The target is a YhbY family RNA-binding protein from Tissierellia bacterium.

Target sequence: MISGKDRSYLKGLAHNLQPLLHIGKNGLSESFYAEADKILDDHELVKFAILDAADLKAKPTANQVAEALEAEFIQAVGKKFVLYRRSRTLSAADRIRLP

Starting binder sequence: QPLRPLTPEEESQFRNYMRLFKEFRAEGDENAASYLLGEARILFREIYPGASEEAFERFIQRYLQ

Computed backbone of the complex, before any changes:
């Protein structure tokens, strides 16, 4: 669990990131979860974009994905959402250092 | 061997990471700046597997000017 201060810091950090993963018409498939899990482990702070074809709402989708992947919900705005999960494989130099 | 050209999407991501890196460094947020540089490094090694840290450092100079 991250603090409210840490969540606020991560929101600021994520604000101008571009999405690393898109959710399309196949929705929250097993292949999506496998890819999202790897991307969270490689990047820690990940912005997702929901394509119109997916017909999904950002906040409920973000909460479902966060729960499934044991990630922290950071933000949902428009058709995008941000999750955070501390990586066990990244070096300290590449991990986010929370203040 | 010469590096392959970046795709437009790869170029867009590099430009964004390096712009954010410079912005956070100018604000004095070294933690954020270090993370964004790390993101650029991860992307670089994904595009150019086996490339050295020295190669990465030379590559990013185009964005630091």
């Amino acid at each position: 669990m991250i603090s409210g201060k840490d969540r606020s810091y991560l929101k600021g950090l994520a604000h101008n990131l571009q999405p690393l993963l898109h959710i399309g018409k196949n929705g929250l498939s097993e292949s999506f979860y496998a890819e999202a899990d790897k991307i969270l482990d490689d990047h820690e702070l990940v912005k997702f974009a929901i394509l119109d074809a997916a017909d999904l709402k950002a906040k409920p989708t973000a909460n479902q994905v966060a729960e499934a992947l044991e990630a922290e919900f950071i933000q949902a705005v428009g058709k995008k959402f941000v999750l955070y999960r501390r990586s066990r494989t990244l070096s300290a130099a590449d991990r986010i250092r929370l203040p | 061997q010469p590096l392959r050209p970046l795709t437009p999407e790869e170029e867009s991501q590099f430009r964004n990471y390096m712009r954010l890196f410079k912005e956070f460094r100018a604000e004095g947020d070294e933690n954020a700046a270090s993370y964004l540089l790390g993101e650029a490094r991860i992307l670089f090694r994904e595009i150019y597997p086996g490339a050295s840290e020295e190669a990465f450092e030379r590559f990013i100079q185009r964005y630091l000017q």

All structures and binding effects described here are computed predictions, not laboratory measurements.

The first variant carries A32Y in the binder's second helix, where the backbone of A32 hydrogen-bonds to target Y9. Its predicted effect on binding is a severe impairment. The model finds no reliable placement for the binder. A backbone bond needs no particular side chain, so the likelier problem is that tyrosine is too bulky this close to the target.

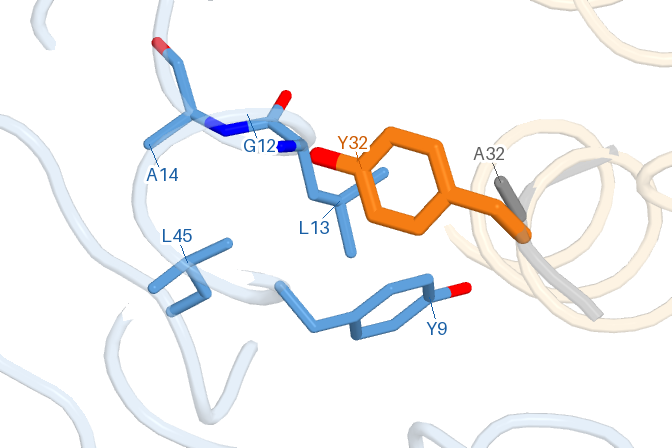
A32Y laid onto the parent's pose near target Y9, G12 and L13, with the old side chain gray, the new one orange and target residues blue. The close-ups each come from a single predicted structure, whose polar contacts are dashed; the text follows the consensus of the predictions, so the two can differ.

Further along that helix, E39P replaces a glutamate that hydrogen-bonds to and rests against target H43. This variant behaves in the model as a badly compromised binder, with no dependable pose. Proline cannot supply the side-chain bond and, lacking a backbone NH, probably disturbs the helix too.

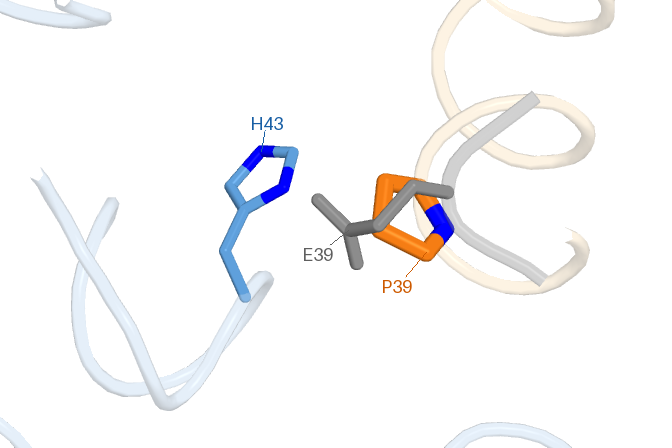
E39P laid onto the parent's pose beside target H43.

N31D and Y35F are made together. Binder N31 touches target R97 and bonds to its backbone, while Y35 lies against target L13 and I96 and bonds to the backbones of H43 and L45. Judged against the parent sequence, the predicted hold is far looser, and the placement is uncertain. Losing the tyrosine hydroxyl is a plausible cause, but its effect cannot be separated from that of the new aspartate.

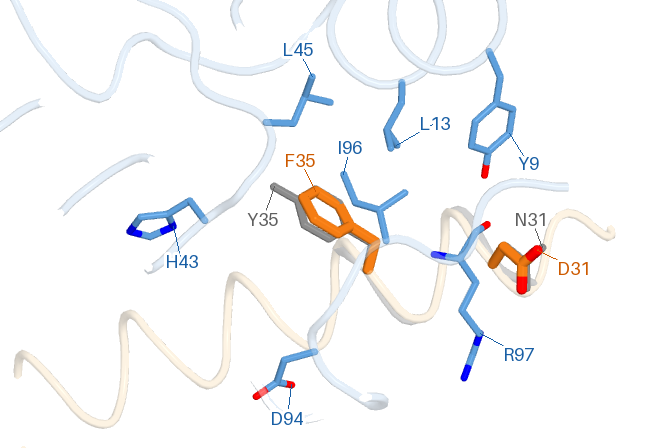
N31D and Y35F laid onto the parent's pose among target L13, H43, L45, I96 and R97.

E39Q puts a neutral amide in place of the glutamate that meets target H43. The variant is predicted to bind more avidly than the parent sequence. Q39 keeps both the hydrogen bond and the packing. Binder I42 now meets target L90 and binder E46 bonds to H43, although binder D29, N31 and Y35 each lose a hydrogen bond. Removing a negative charge near target D42 may explain the gain. E39Q is carried forward.

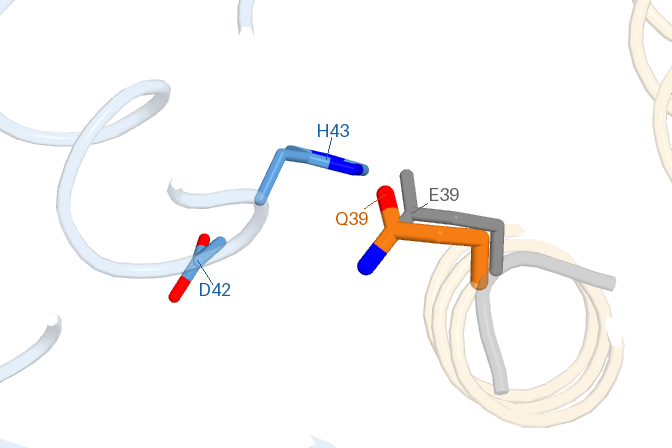
E39Q with target D42 and H43.

I42E exchanges the second-helix isoleucine that touches target L90 for an acid. What it does, in the prediction, is sharply reduce binding. E42 sits close to target D42, so a hydrophobic contact appears to have been traded for repulsion between carboxylates.

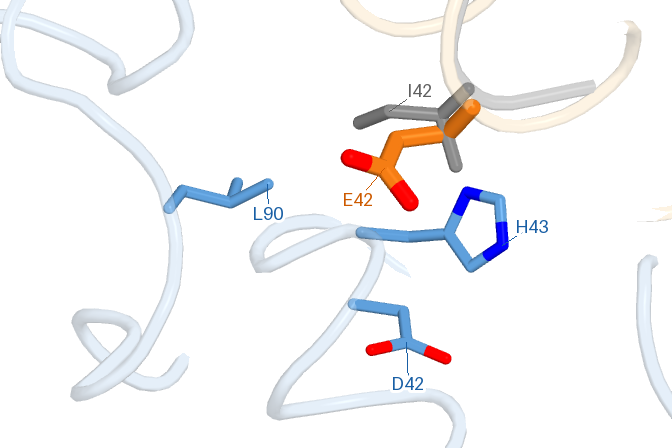
I42E with target D42, H43 and L90.

In the binder's first helix, S12N and L20V alter a serine bonded to target Q18 and a leucine resting on target N16. Per the model, the pair greatly impairs recognition. No convincing complex emerges. Asparagine may misplace the hydrogen bond, or valine may be too short and too poor a helix former.

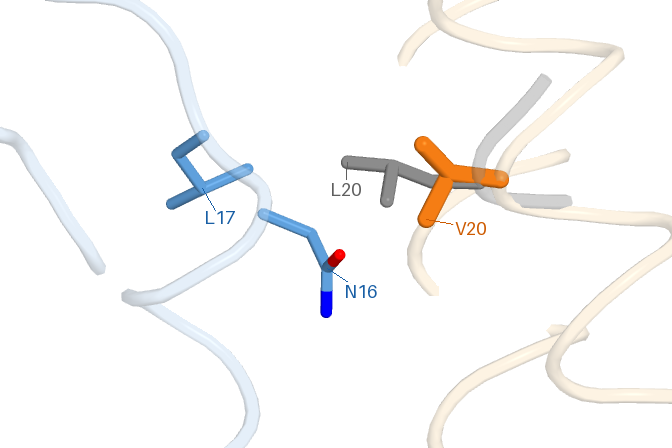
L20V with target N16 and L17.

The next variant combines L20F, at the leucine against target N16, with L36E, at a second-helix leucine that only grazes target L13 and L17. The computed result is a major impairment, without a trustworthy pose. The ring may crowd the surface, and the acid may be ill suited to its nonpolar neighbours; this variant cannot distinguish the two.

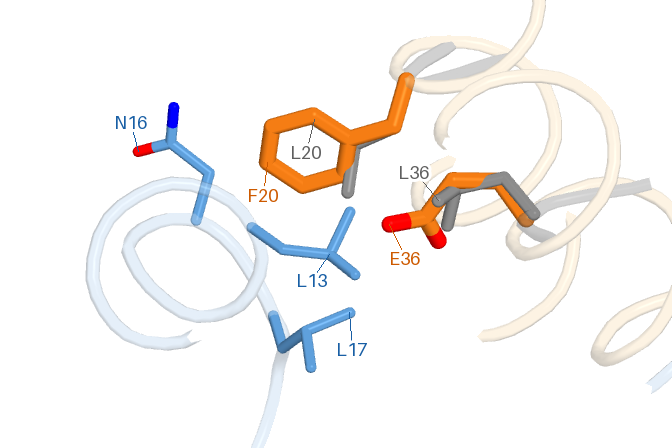
L20F and L36E laid onto the parent's pose near target L13, N16 and L17.

Q13L and S34R change one residue in each helix. In the parent sequence, Q13 bonds to the backbone of target P19, and S34 just brushes target A93. The variant behaves as an improved binder in the model. Binder L13 packs against target Q18 and L20, binder N16 and Y17 both reach target L17, and binder N16 adds a bond to the Q18 backbone. R34 lies near target R97, a like charge, so closer first-helix packing is the more appealing explanation, though neither replacement is tested alone. Both are kept.

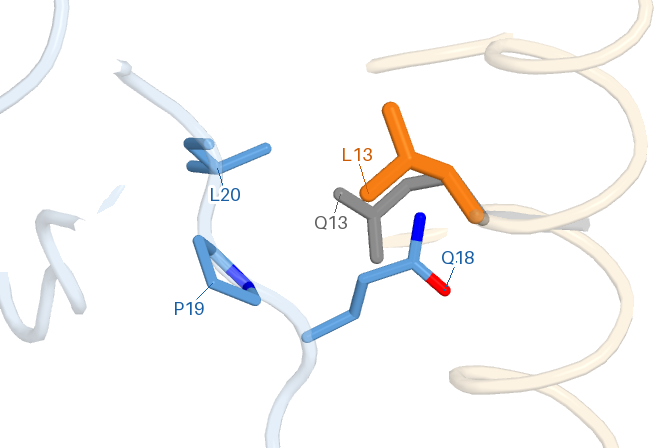
Q13L with target Q18, P19 and L20.

E9Y and L36V replace two binder residues with only slight contacts, E9 with target Q18 and H22, and L36 with target L13 and L17. Relative to the parent sequence, the modelled grip is much weaker. The new tyrosine bonds to the backbone of target P19 and touches H22, but V36 makes no lasting contact and binder N16 leaves target L17. Added contacts need not mean a better complex; the leucine may have provided support that valine cannot.

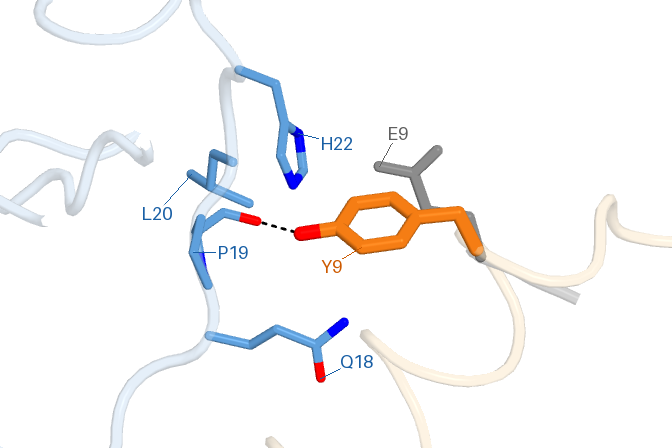
E9Y with target Q18, P19, L20 and H22.

Q39L and I42R act on neighbouring turns of the second helix. Q39 bonds to and touches target H43, and I42 now rests on target D42 and H43. This variant is predicted to bind more avidly than the parent sequence. L39 keeps the packing on H43 without the hydrogen bond. R42 forms a salt bridge with target D94, bonds to the D42 backbone and lies against L90 and D94. Binder D29 regains its bond to target Y9, while binder Y17 loses target L17. A long, positive side chain plausibly suits this acidic patch, although the credit belongs to the pair. Both replacements join the parent sequence.

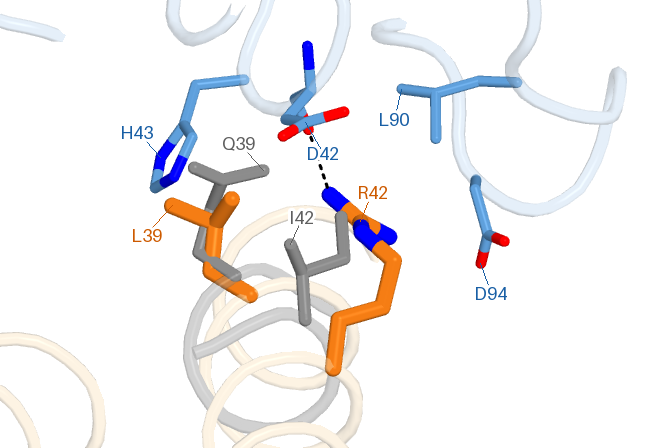
Q39L and I42R with target D42, H43, L90 and D94.

L13S and L36P remove two binder leucines, the first packed against target Q18 and L20, the second lightly touching target L13 and L17. Their predicted effect is to cut binding heavily, leaving no secure placement. Serine offers little packing surface, and proline may distort the second helix.

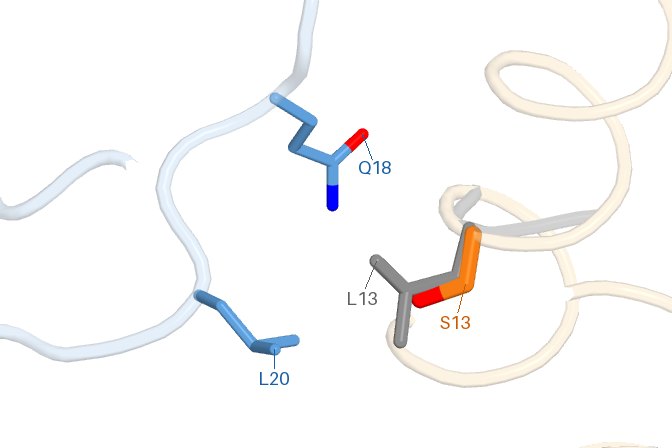
L13S laid onto the parent's pose beside target Q18 and L20.

R19P and R42Y replace two binder arginines. R19, in the first helix, skims target N16, while R42 engages target D42, L90 and D94. According to the model, recognition suffers greatly, and the pose is unresolved. Tyrosine cannot form the salt bridge, but a proline within the first helix could be just as damaging.

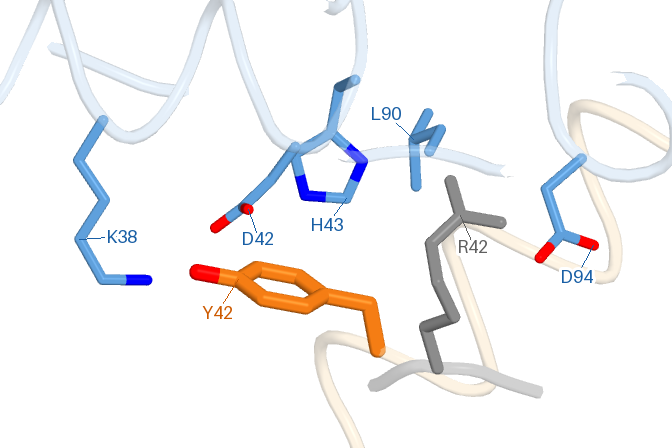
R42Y with target D42, H43, L90 and D94.

Y35L and L39M come next. Binder Y35 touches target L13 and I96 and bonds to the H43 backbone, while L39 rests on H43. The forecast for binding is a large impairment. L35 retains only I96, and M39 moves to target L45. Binder N31 takes over from D29 in bonding to target Y9 and trades its packing on R97 for a backbone bond, and binder Y17 regains target L17. These adjustments apparently cannot make up for both positions letting go of H43 and position 35 leaving target L13.

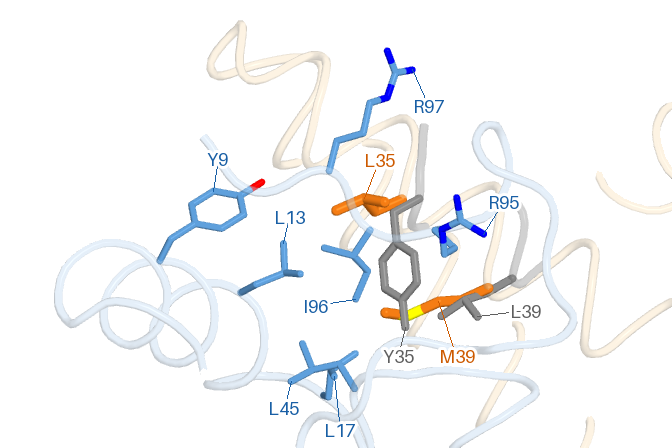
Y35L and L39M with target Y9, L13, L17, L45, I96 and R97.

S12H and D29I alter two hydrogen-bonding residues, binder S12 at target Q18 and binder D29, in the loop between the helices, at target Y9. The variant behaves computationally as a much poorer binder, with no credible pose. Isoleucine's side chain cannot hydrogen-bond, and histidine may be too large for the serine's place; either could be responsible.

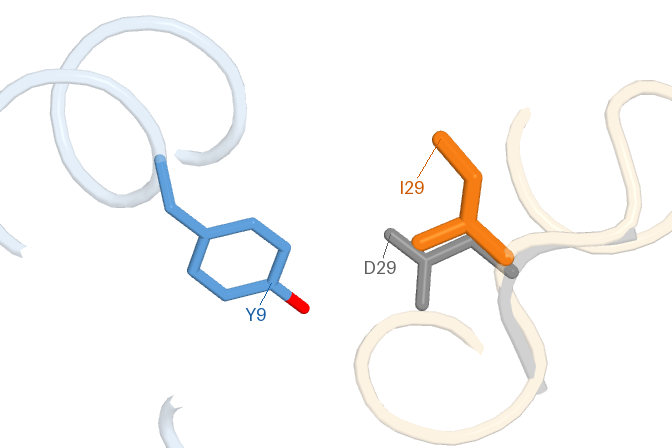
D29I laid onto the parent's pose beside target Y9.

R34I and R42E both remove positive charge from the binder. R34 at this stage bonds to the backbone of target A93 and lies near R97, and R42 pairs with target D94. Against the parent sequence, the predicted hold is far looser. The binder shifts, I34 only grazes R97, and E42 sits near target D42. The likely repulsion echoes I42E, though losing the bond to A93 may add to the cost.

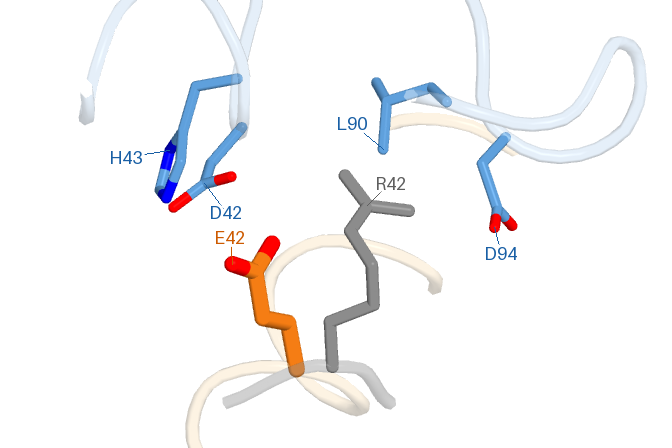
R42E with target D42, H43, L90 and D94.

N31K lengthens the second-helix residue that rests against target R97 and gives it a charge. The variant is expected to bind much less avidly than the parent sequence. It cannot be placed with confidence, perhaps because lysine is repelled by the arginine or is too long for the site.

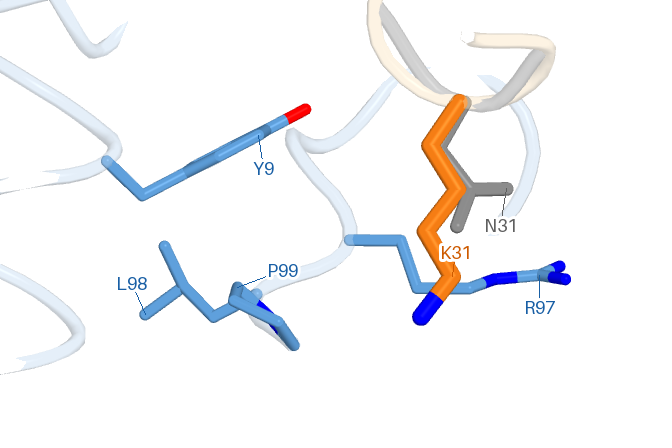
N31K laid onto the parent's pose near target Y9 and R97.

L36P is now made alone, at the leucine that grazes target L13 and L17. In the model, it reduces binding steeply. P36 has no persistent target contact. Binder Y35 gains target L45, while binder N31 leaves target R97 and displaces D29 as the partner of target Y9. Since so little direct contact is lost, the leucine probably matters for the binder's own helix and packing, a reading consistent with the glutamate and valine variants.

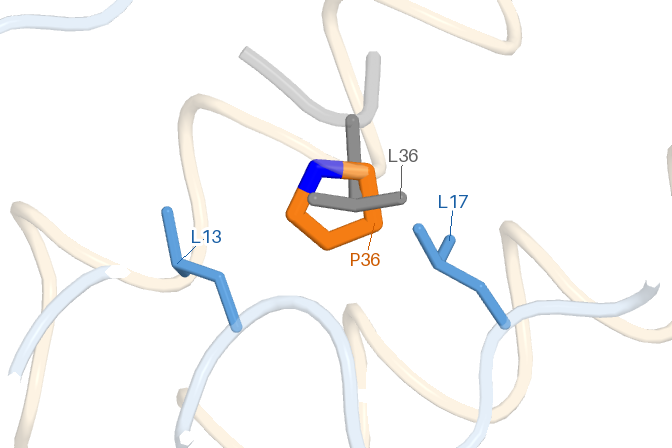
L36P with target L13 and L17.

E23D shortens a first-helix acid that has no regular contact with the target. Per the model, it probably leaves recognition intact. D23 likewise stays clear of the target and keeps the same charge. With no clear gain, the parent sequence retains E23.

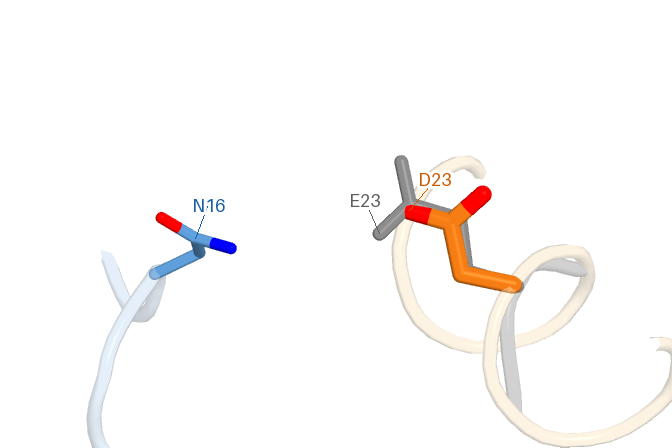
E23D near target N16.

L20F on its own replaces the binder leucine that now packs against target N16 and L17. The predicted effect is a severe impairment, with no reliable pose. Phenylalanine is thus sufficient to cause the loss without L36E, presumably because its rigid ring does not fit where leucine does.

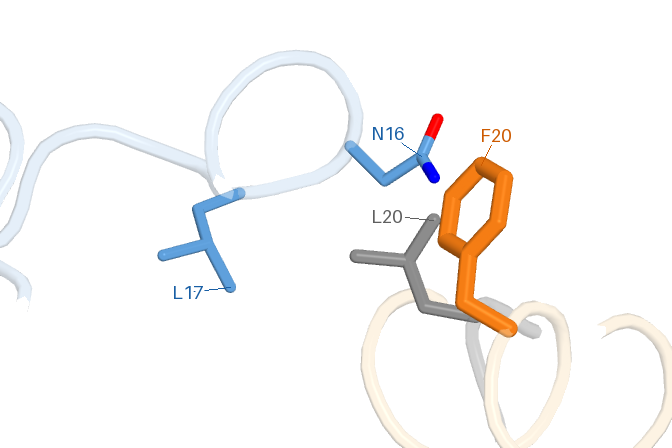
L20F with target N16 and L17.

The best design differs from the start by Q13L, S34R, E39L and I42R. It is predicted to bind far better, with a confidently modelled interface.

Final binder sequence: QPLRPLTPEEESLFRNYMRLFKEFRAEGDENAARYLLGLARRLFREIYPGASEEAFERFIQRYLQ

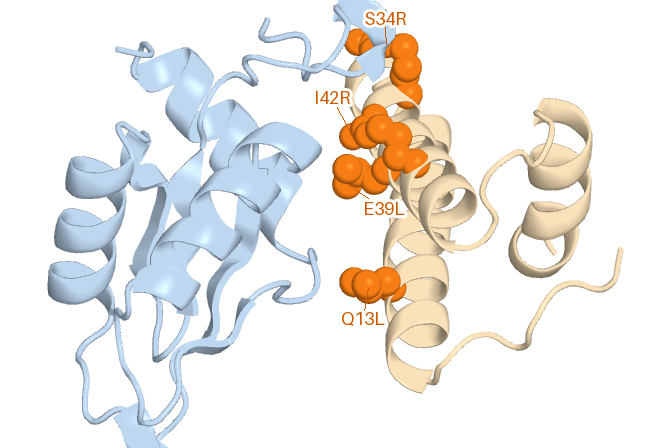
The final complex, with the target pale blue, the binder pale orange and side chains that differ from the start as orange spheres.

The predictions favor a binder that engages this target with both helices. On the first, leucines at positions 13 and 20 cover the target loop from N16 to L20, binder S12 and N16 supply hydrogen bonds to that loop, and F24 meets target L13. Between the helices, binder D29 bonds to target Y9.

On the second helix, the favored residues are a small one at 32, asparagine at 31 against target R97, and tyrosine at 35, whose ring packs on target L13 and I96 while it bonds to the H43 backbone. Position 39 does best with a neutral side chain that stays on target H43. Arginine at 42 complements target D42 and D94, and arginine at 34 reaches the A93 backbone despite the nearby R97. Many of these preferences rest on paired replacements and are correspondingly less certain.

The predictions disfavor an acid at binder position 42, lysine at 31, aromatic bulk at 20 or 32, and proline within the helices. They also favor keeping binder L36, since every variant that changes it fares much worse despite its slight contact with the target.